The target is a bacterial four helix bundle protein.

Target sequence: MKDFRDLKVWQKAVEFFETVVLDLEQFPKTEVVRIISGQVLRSASSISANIAEGYGRHKGAEYIHYLHIARGSTNESIDRYEKLKRLGYIDKKTFIDREGSLEEIRAMLTRMINRISE

Starting binder: MSAAERRRRERRRLLRKIFRVFQRIFAVSAEGSGEGAAEEIKFLLEELDPLLDELEDFLYSSS

Modelled complex:
Amino acid sequence: MKDFRDLKVWQKAVEFFETVVLDLEQFPKTEVVRIISGQVLRSASSISANIAEGYGRHKGAEYIHYLHIARGSTNESIDRYEKLKRLGYIDKKTFIDREGSLEEIRAMLTRMINRISE
Amino acid sequence: MSAAERRRRERRRLLRKIFRVFQRIFAVSAEGSGEGAAEEIKFLLEELDPLLDELEDFLYSSS
């Protein structure tokens, strides 16, 4: 079932992508940071892109497939931010905020998958 | 214009391009399912990749 909550999670994913860009721009320009940045840019963009692709492409099963991909990308983004924290590029307060945003997205995706899965 | 202001403007320009692709994928999907919609989404996804490359290059350029 398509409703405004599907639009809402997509909007949150797009907003998170902008947050990632702003965070990454503040980091030192080292090779380690470059590698992690490329990975998190891809995982963050994948969240919104897969929600959008699944939204209108199909009924049930295909939508669920894309939502699983988006949730995997959300988990990957959390992992990348944890590494940024462990390496000292973001402080604990920033990590908790970014993790919280991604956890909200993950919870919304999980509820959508459950709703559609019958 | 200062170097910082030019950098902020360029970031906004790149983000707007990427956000338009995100928005267009959603809009095409919302309008309907079909081979035409699937094909357009495929082209939009292909457009996204070089934009992400350009953004990465921007982030690691001197500012």

Every structure and binding effect described here is a computational prediction, with nothing measured.

## Candidate 1: Y60->E

Per the model, Y60->E in the binder's second helix probably lowered affinity. Glutamate lay against the target's R34, as tyrosine had, but binder residues E56 and D57 lost their salt bridges to that arginine. Another acid may have disturbed an arrangement that already satisfied R34.

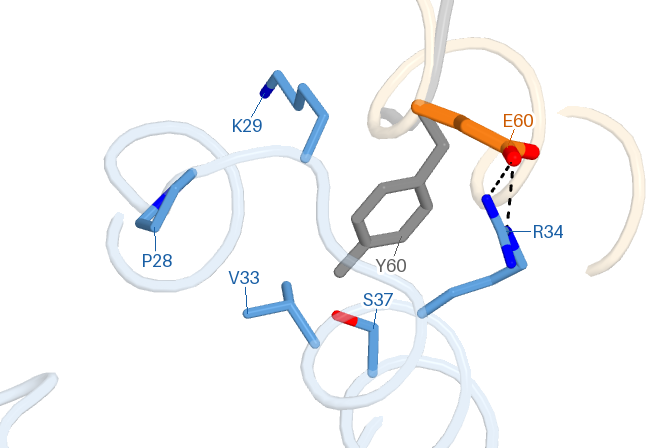
Y60->E near target K29 and R34, with the old side chain gray, the new one orange and target residues blue. Dashes in these pictures mark polar contacts in a single prediction; the discussion ignores those that don't recur across predictions.

## Candidate 2: L15->S

For the L15->S variant, predicted binding weakened. In the binder's first helix, leucine had covered the target's F17 and V21, whereas serine only grazed V21. A small polar side chain probably left this greasy patch underfilled.

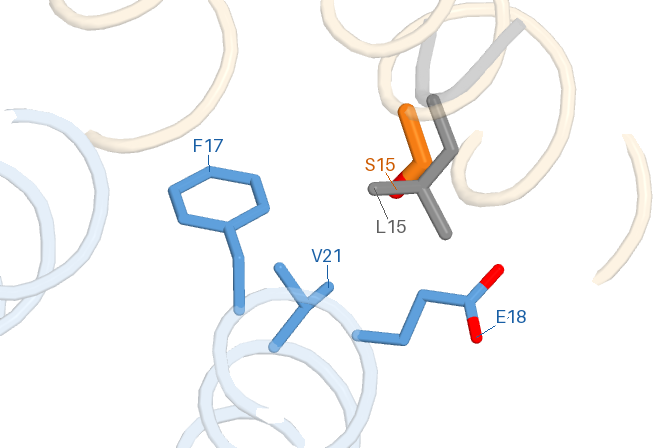
L15->S beside target F17, E18 and V21.

## Candidate 3: F26->Y and E56->L

Given F26->Y and E56->L, the binder was expected to bind worse. On helix 1, tyrosine kept phenylalanine's contacts with target L7, W10, A52 and Y55. On helix 2, leucine traded salt bridges to target R34 and R42 for packing against R34, S37, G38 and L41. Either the lost charge pairing or the added hydroxyl could have been responsible.

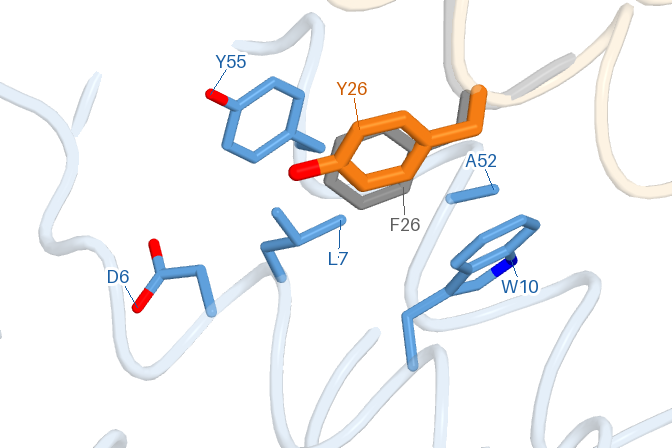
F26->Y among target L7, W10, A52 and Y55.

## Candidate 4: A38->R

The binder bearing A38->R was predicted to engage the target more tightly than the working design, still the starting sequence. Alanine, on helix 2, had made no lasting contact. Arginine reached a salt bridge with target E62 and lay along R57, apparently gaining enough to offset that neighboring positive charge. The edit was carried forward.

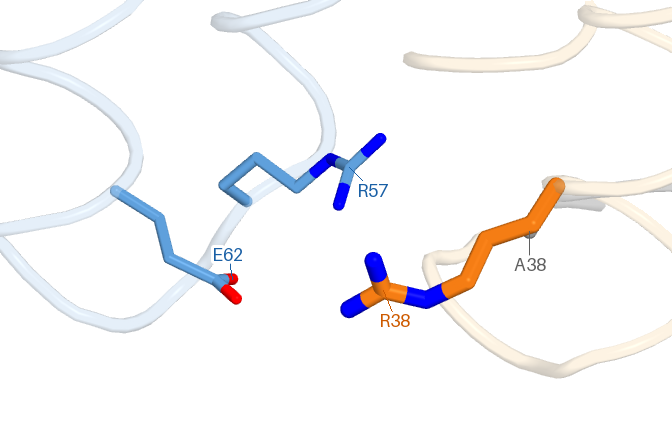
A38->R near target R57 and E62.

## Candidate 5: L15->M

L15->M left modelled binding about level with the working design and was not kept. Methionine preserved the contacts with target F17 and V21 and also touched E18. Together with the serine result, this suggested that hydrophobic bulk mattered here more than exact shape.

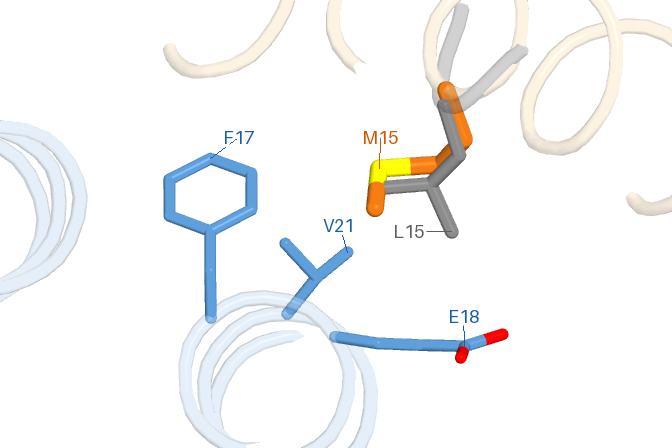
L15->M beside target F17, E18 and V21.

## Candidate 6: F19->Y and F26->D

According to the model, F19->Y with F26->D probably cut affinity sharply. No reliable binding pose emerged, so new contacts could not be assigned. These helix 1 phenylalanines had covered target V14 and E18 (F19) and the pocket around W10 (F26). Putting a charge in that hydrophobic pocket was the likelier problem, though the edits were not separated.

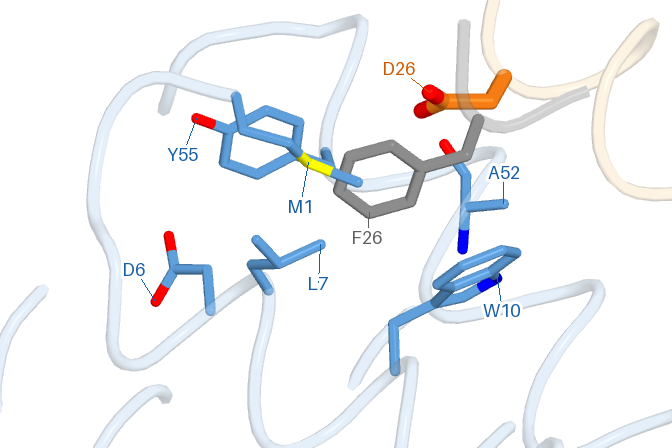
F26->D with target L7, W10, A52 and Y55.

## Candidate 7: F26->N

With F26->N alone, computed binding strength fell steeply. Asparagine still touched target W10 but lost L7, A52 and Y55. Even without a charge, a short polar side chain seemed a poor substitute in this pocket.

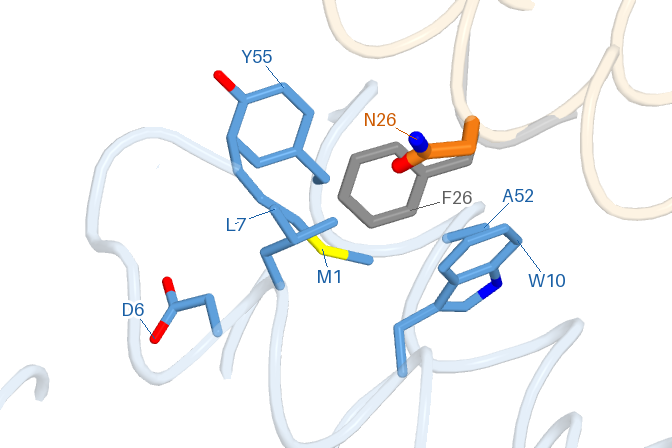
F26->N with target L7, W10, A52 and Y55.

## Candidate 8: Q23->W

A binder given Q23->W was predicted to bind much as before. This helix 1 position rested against target W10 with either side chain. The large ring found no additional partner and was not retained.

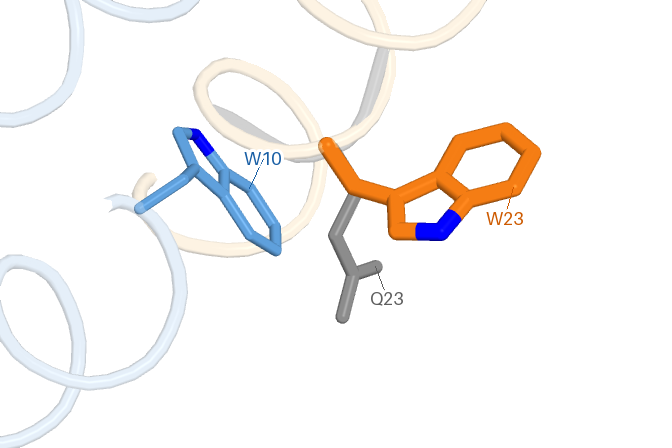
Q23->W next to target W10.

## Candidate 9: L59->F

The binder carrying L59->F was modelled as holding the target less tightly than the working design. Near the end of helix 2, leucine had contacted target L24 and E25 and made a backbone hydrogen bond to K29. Phenylalanine kept the packing and added V21, but lost that bond, while binder Y60 gained one to the R34 backbone. The ring may have shifted the helix end unfavorably.

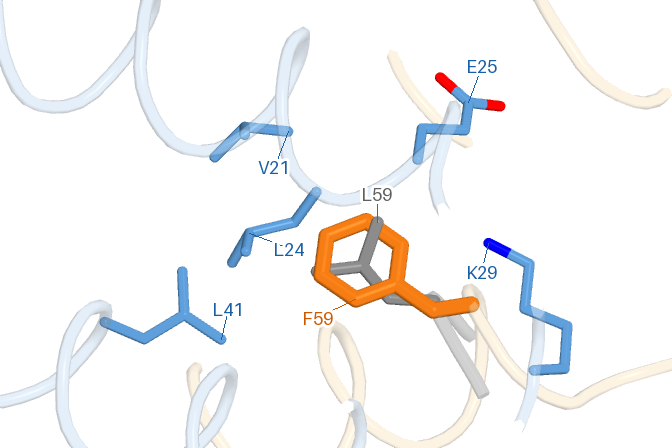
L59->F among target V21, L24, E25 and K29.

## Candidate 10: F26->L and S33->D

F26->L with S33->D was a predicted improvement, and both edits joined R38 in the working design. Leucine maintained the contacts with target L7, W10, A52 and Y55, so the pocket did not appear to need an aromatic ring. In the binder's loop, serine had only brushed target G56 and H58. Aspartate settled against R57 and H58 and hydrogen-bonded to the H58 backbone, despite the nearby negative charge of E62. Neither edit could be credited alone.

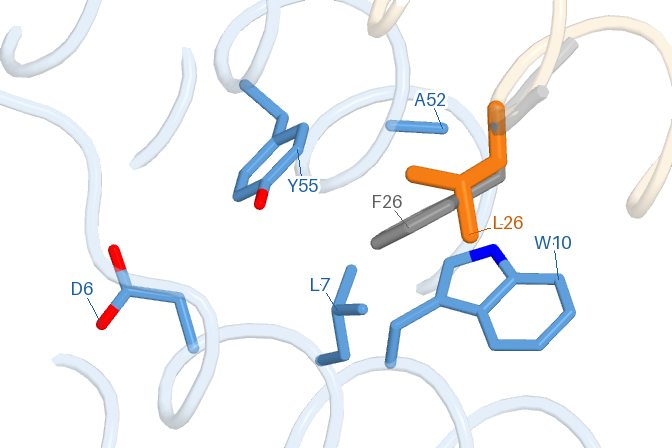
F26->L among target L7, W10, A52 and Y55.

## Candidate 11: L45->K and D49->E

Per the model, L45->K and D49->E probably left affinity about unchanged, and neither was kept. Both helix 2 positions had been making only glancing contact. K45 formed a salt bridge with target E53, and E49 with R42. Exposed ion pairs compete with water, which may explain why they added little.

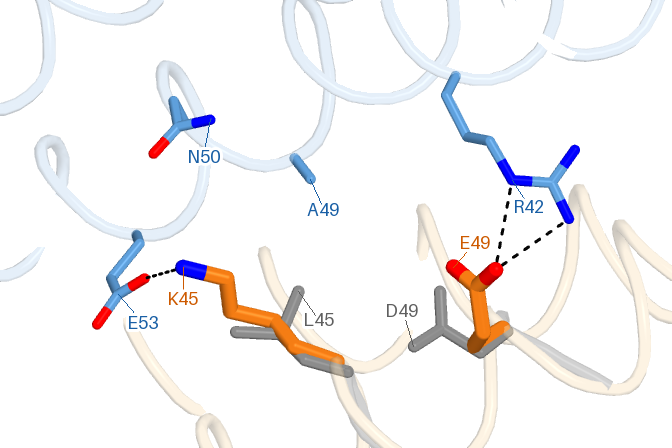
L45->K and D49->E near target R42, A49 and E53.

## Candidate 12: E39->A

For the E39->A variant, predicted binding strength held steady. Neither side chain at this helix 2 position contacted the target consistently. Binder F58 lost its contact with target E25, at no evident cost, and the working design stayed as it was.

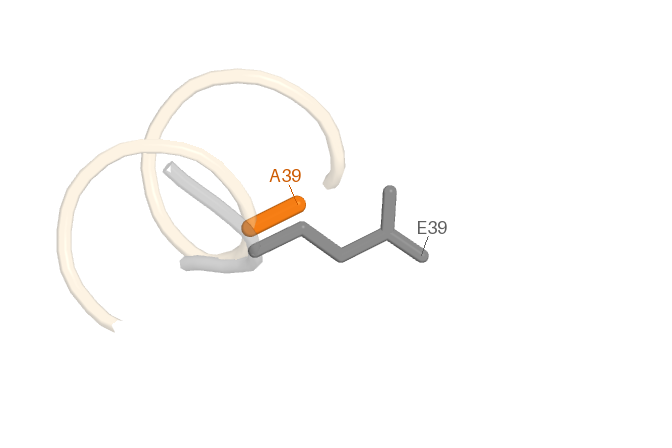
E39->A, with no target residue close enough to be drawn.

## Candidate 13: L26->E

Given L26->E, the binder was expected to bind far worse. Like asparagine, glutamate retained only target W10, giving up L7, A52 and Y55. A carboxylate is costly to strip of water, and this pocket probably offered little in return.

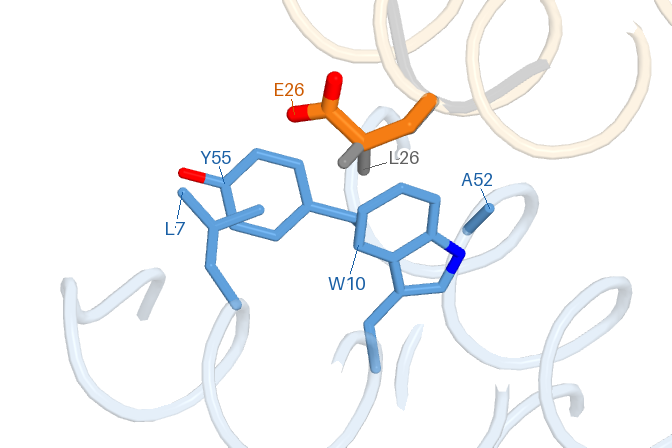
L26->E with target L7, W10, A52 and Y55.

## Candidate 14: F19->K and F22->L

The binder bearing F19->K and F22->L was predicted to engage the target about as tightly as the working design. Lysine kept target V14 and E18 and added a salt bridge to E18. One helical turn along, leucine touched target A49 in place of V14, F17 and S45, and binder F58 again left E25. Gains and losses may have cancelled, or both may have been small. Neither edit was adopted.

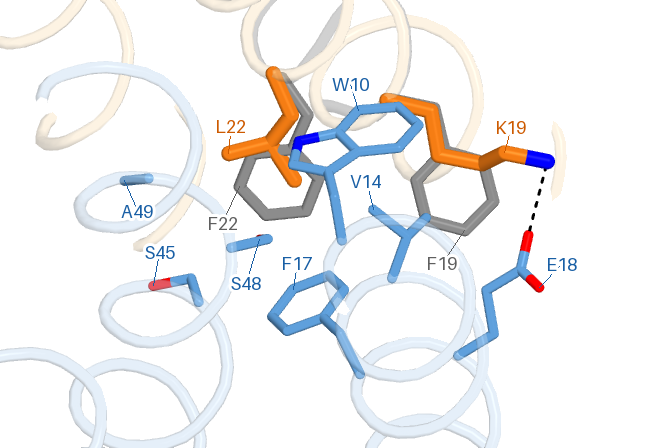
F19->K and F22->L near target V14, F17, E18, S45 and A49.

## Candidate 15: F19->H

F19->H brought no clear change in computed binding and was set aside. Histidine barely reached target V14 and E18, suggesting that phenylalanine's packing there contributed little.

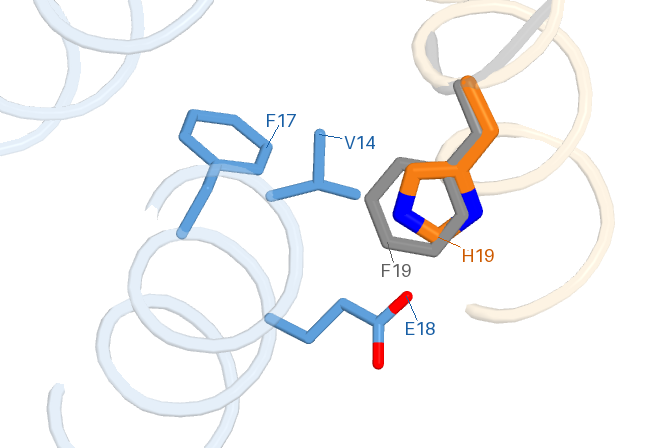
F19->H near target V14, F17 and E18.

## Candidate 16: D33->S and D57->S

In the model, D33->S with D57->S probably made little difference to affinity, so both aspartates stayed. Loop residue S33 went back to skimming target G56 and H58, and S57 on helix 2 lost the salt bridge to R34. Binder E56 and F58 also lost packing against R34 and E25, respectively. This hinted that L26 mattered more than D33 in candidate 10, although the accompanying edit left that uncertain.

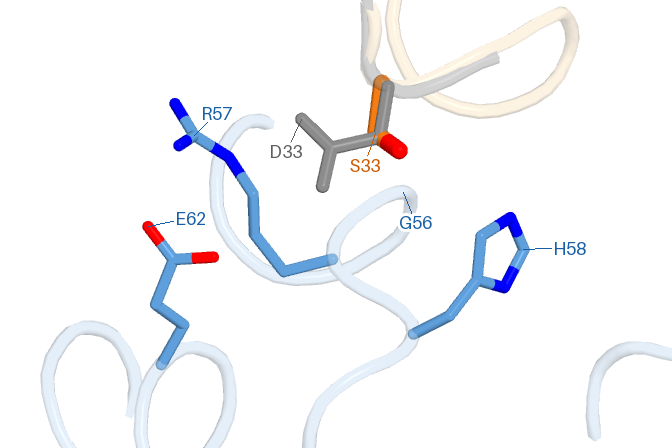
D33->S near target G56, R57, H58 and E62.

## Candidate 17: F19->K

With F19->K alone, predicted binding stayed about the same, and the edit was not kept. Lysine again lay against target V14 and paired with E18. Since that brought no clear gain, it was unlikely to have masked a large penalty from F22->L in candidate 14.

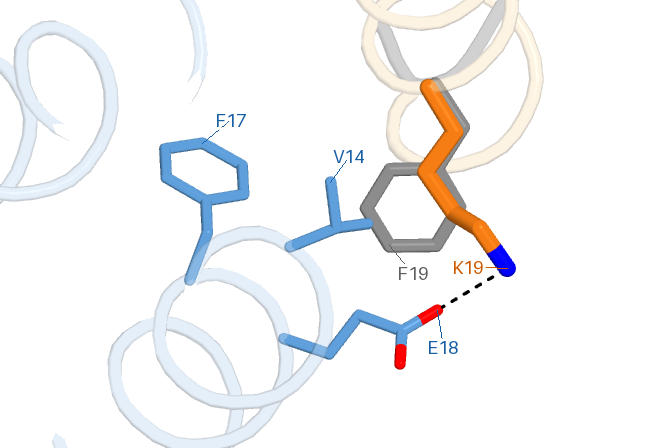
F19->K near target V14, F17 and E18.

## Candidate 18: Q23->Y and L26->K

A binder given Q23->Y and L26->K was predicted to bind worse. Tyrosine touched target W10 just as glutamine had. Lysine kept L7 and W10, perhaps through its long hydrocarbon stem, but lost A52 and Y55. Position 23 had already accepted tryptophan, making lysine the more plausible cause.

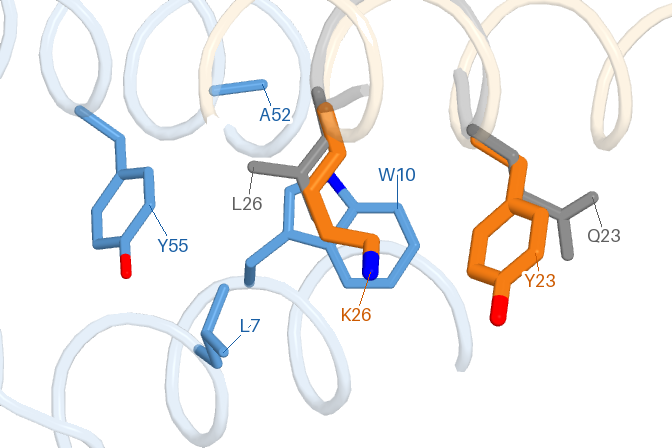
Q23->Y and L26->K near target L7, W10, A52 and Y55.

## Candidate 19: Q23->A and L55->I

The binder with Q23->A and L55->I was modelled as binding about as tightly as the working design, and neither edit was retained. Even alanine still touched target W10. On helix 2, isoleucine preserved leucine's hydrophobic contacts with target F17, V21 and L41. Binder L15 and L52 picked up E18 and L41, respectively, without evident benefit.

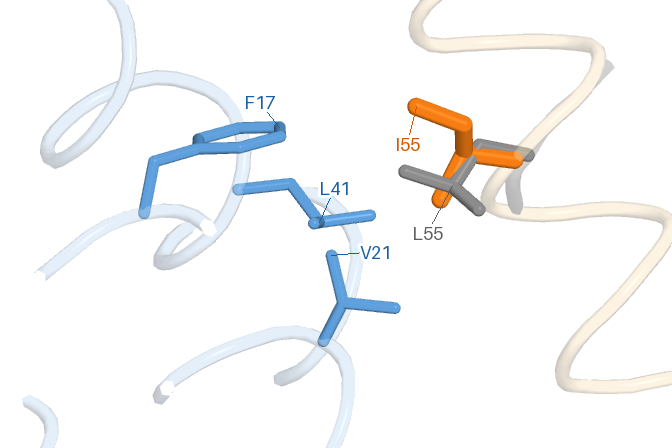
L55->I among target F17, V21 and L41.

## What the predictions favor

The best design was candidate 10, carrying F26->L, S33->D and A38->R. It had a confidently modelled interface and was predicted to bind better than the starting binder.

Final binder: MSAAERRRRERRRLLRKIFRVFQRILAVSAEGDGEGAREEIKFLLEELDPLLDELEDFLYSSS

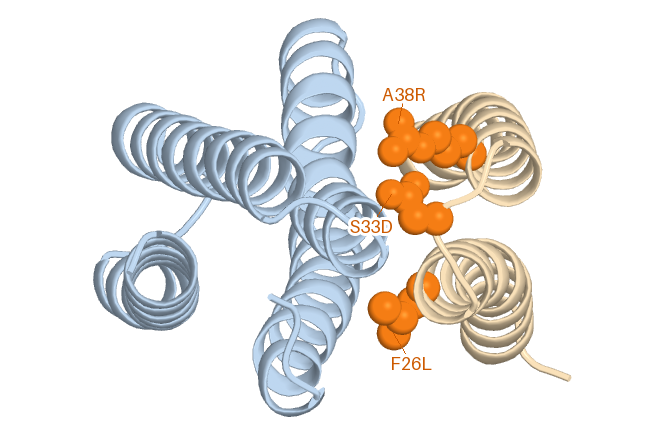
The final complex, with the target pale blue, the binder pale orange and side chains that differ from the start as orange spheres.

Above all, the predictions favored a hydrophobic side chain at binder position 26, filling the pocket of target L7, W10, A52 and Y55. Leucine and phenylalanine suited it, while every variant with a polar or charged residue there lost ground.

The target's F17 and V21 patch also called for hydrophobic cover, from leucine or methionine at binder position 15 and leucine or isoleucine at 55. Leucine was preferred to phenylalanine at 59. Binder positions 19 and 23 were permissive, and 22 accepted leucine alongside K19.

Among charged contacts, binder R38 reaching target E62 gave the only gain traceable to a single edit, while new salt bridges from positions 19, 45 and 49 added no clear benefit. Near target R34 and R42, the predictions favored keeping Y60 and, less certainly, E56, whereas D57 appeared dispensable. The changes to avoid were a small polar residue at 15, an extra acid at 60 and, most of all, an acid or short amide at 26.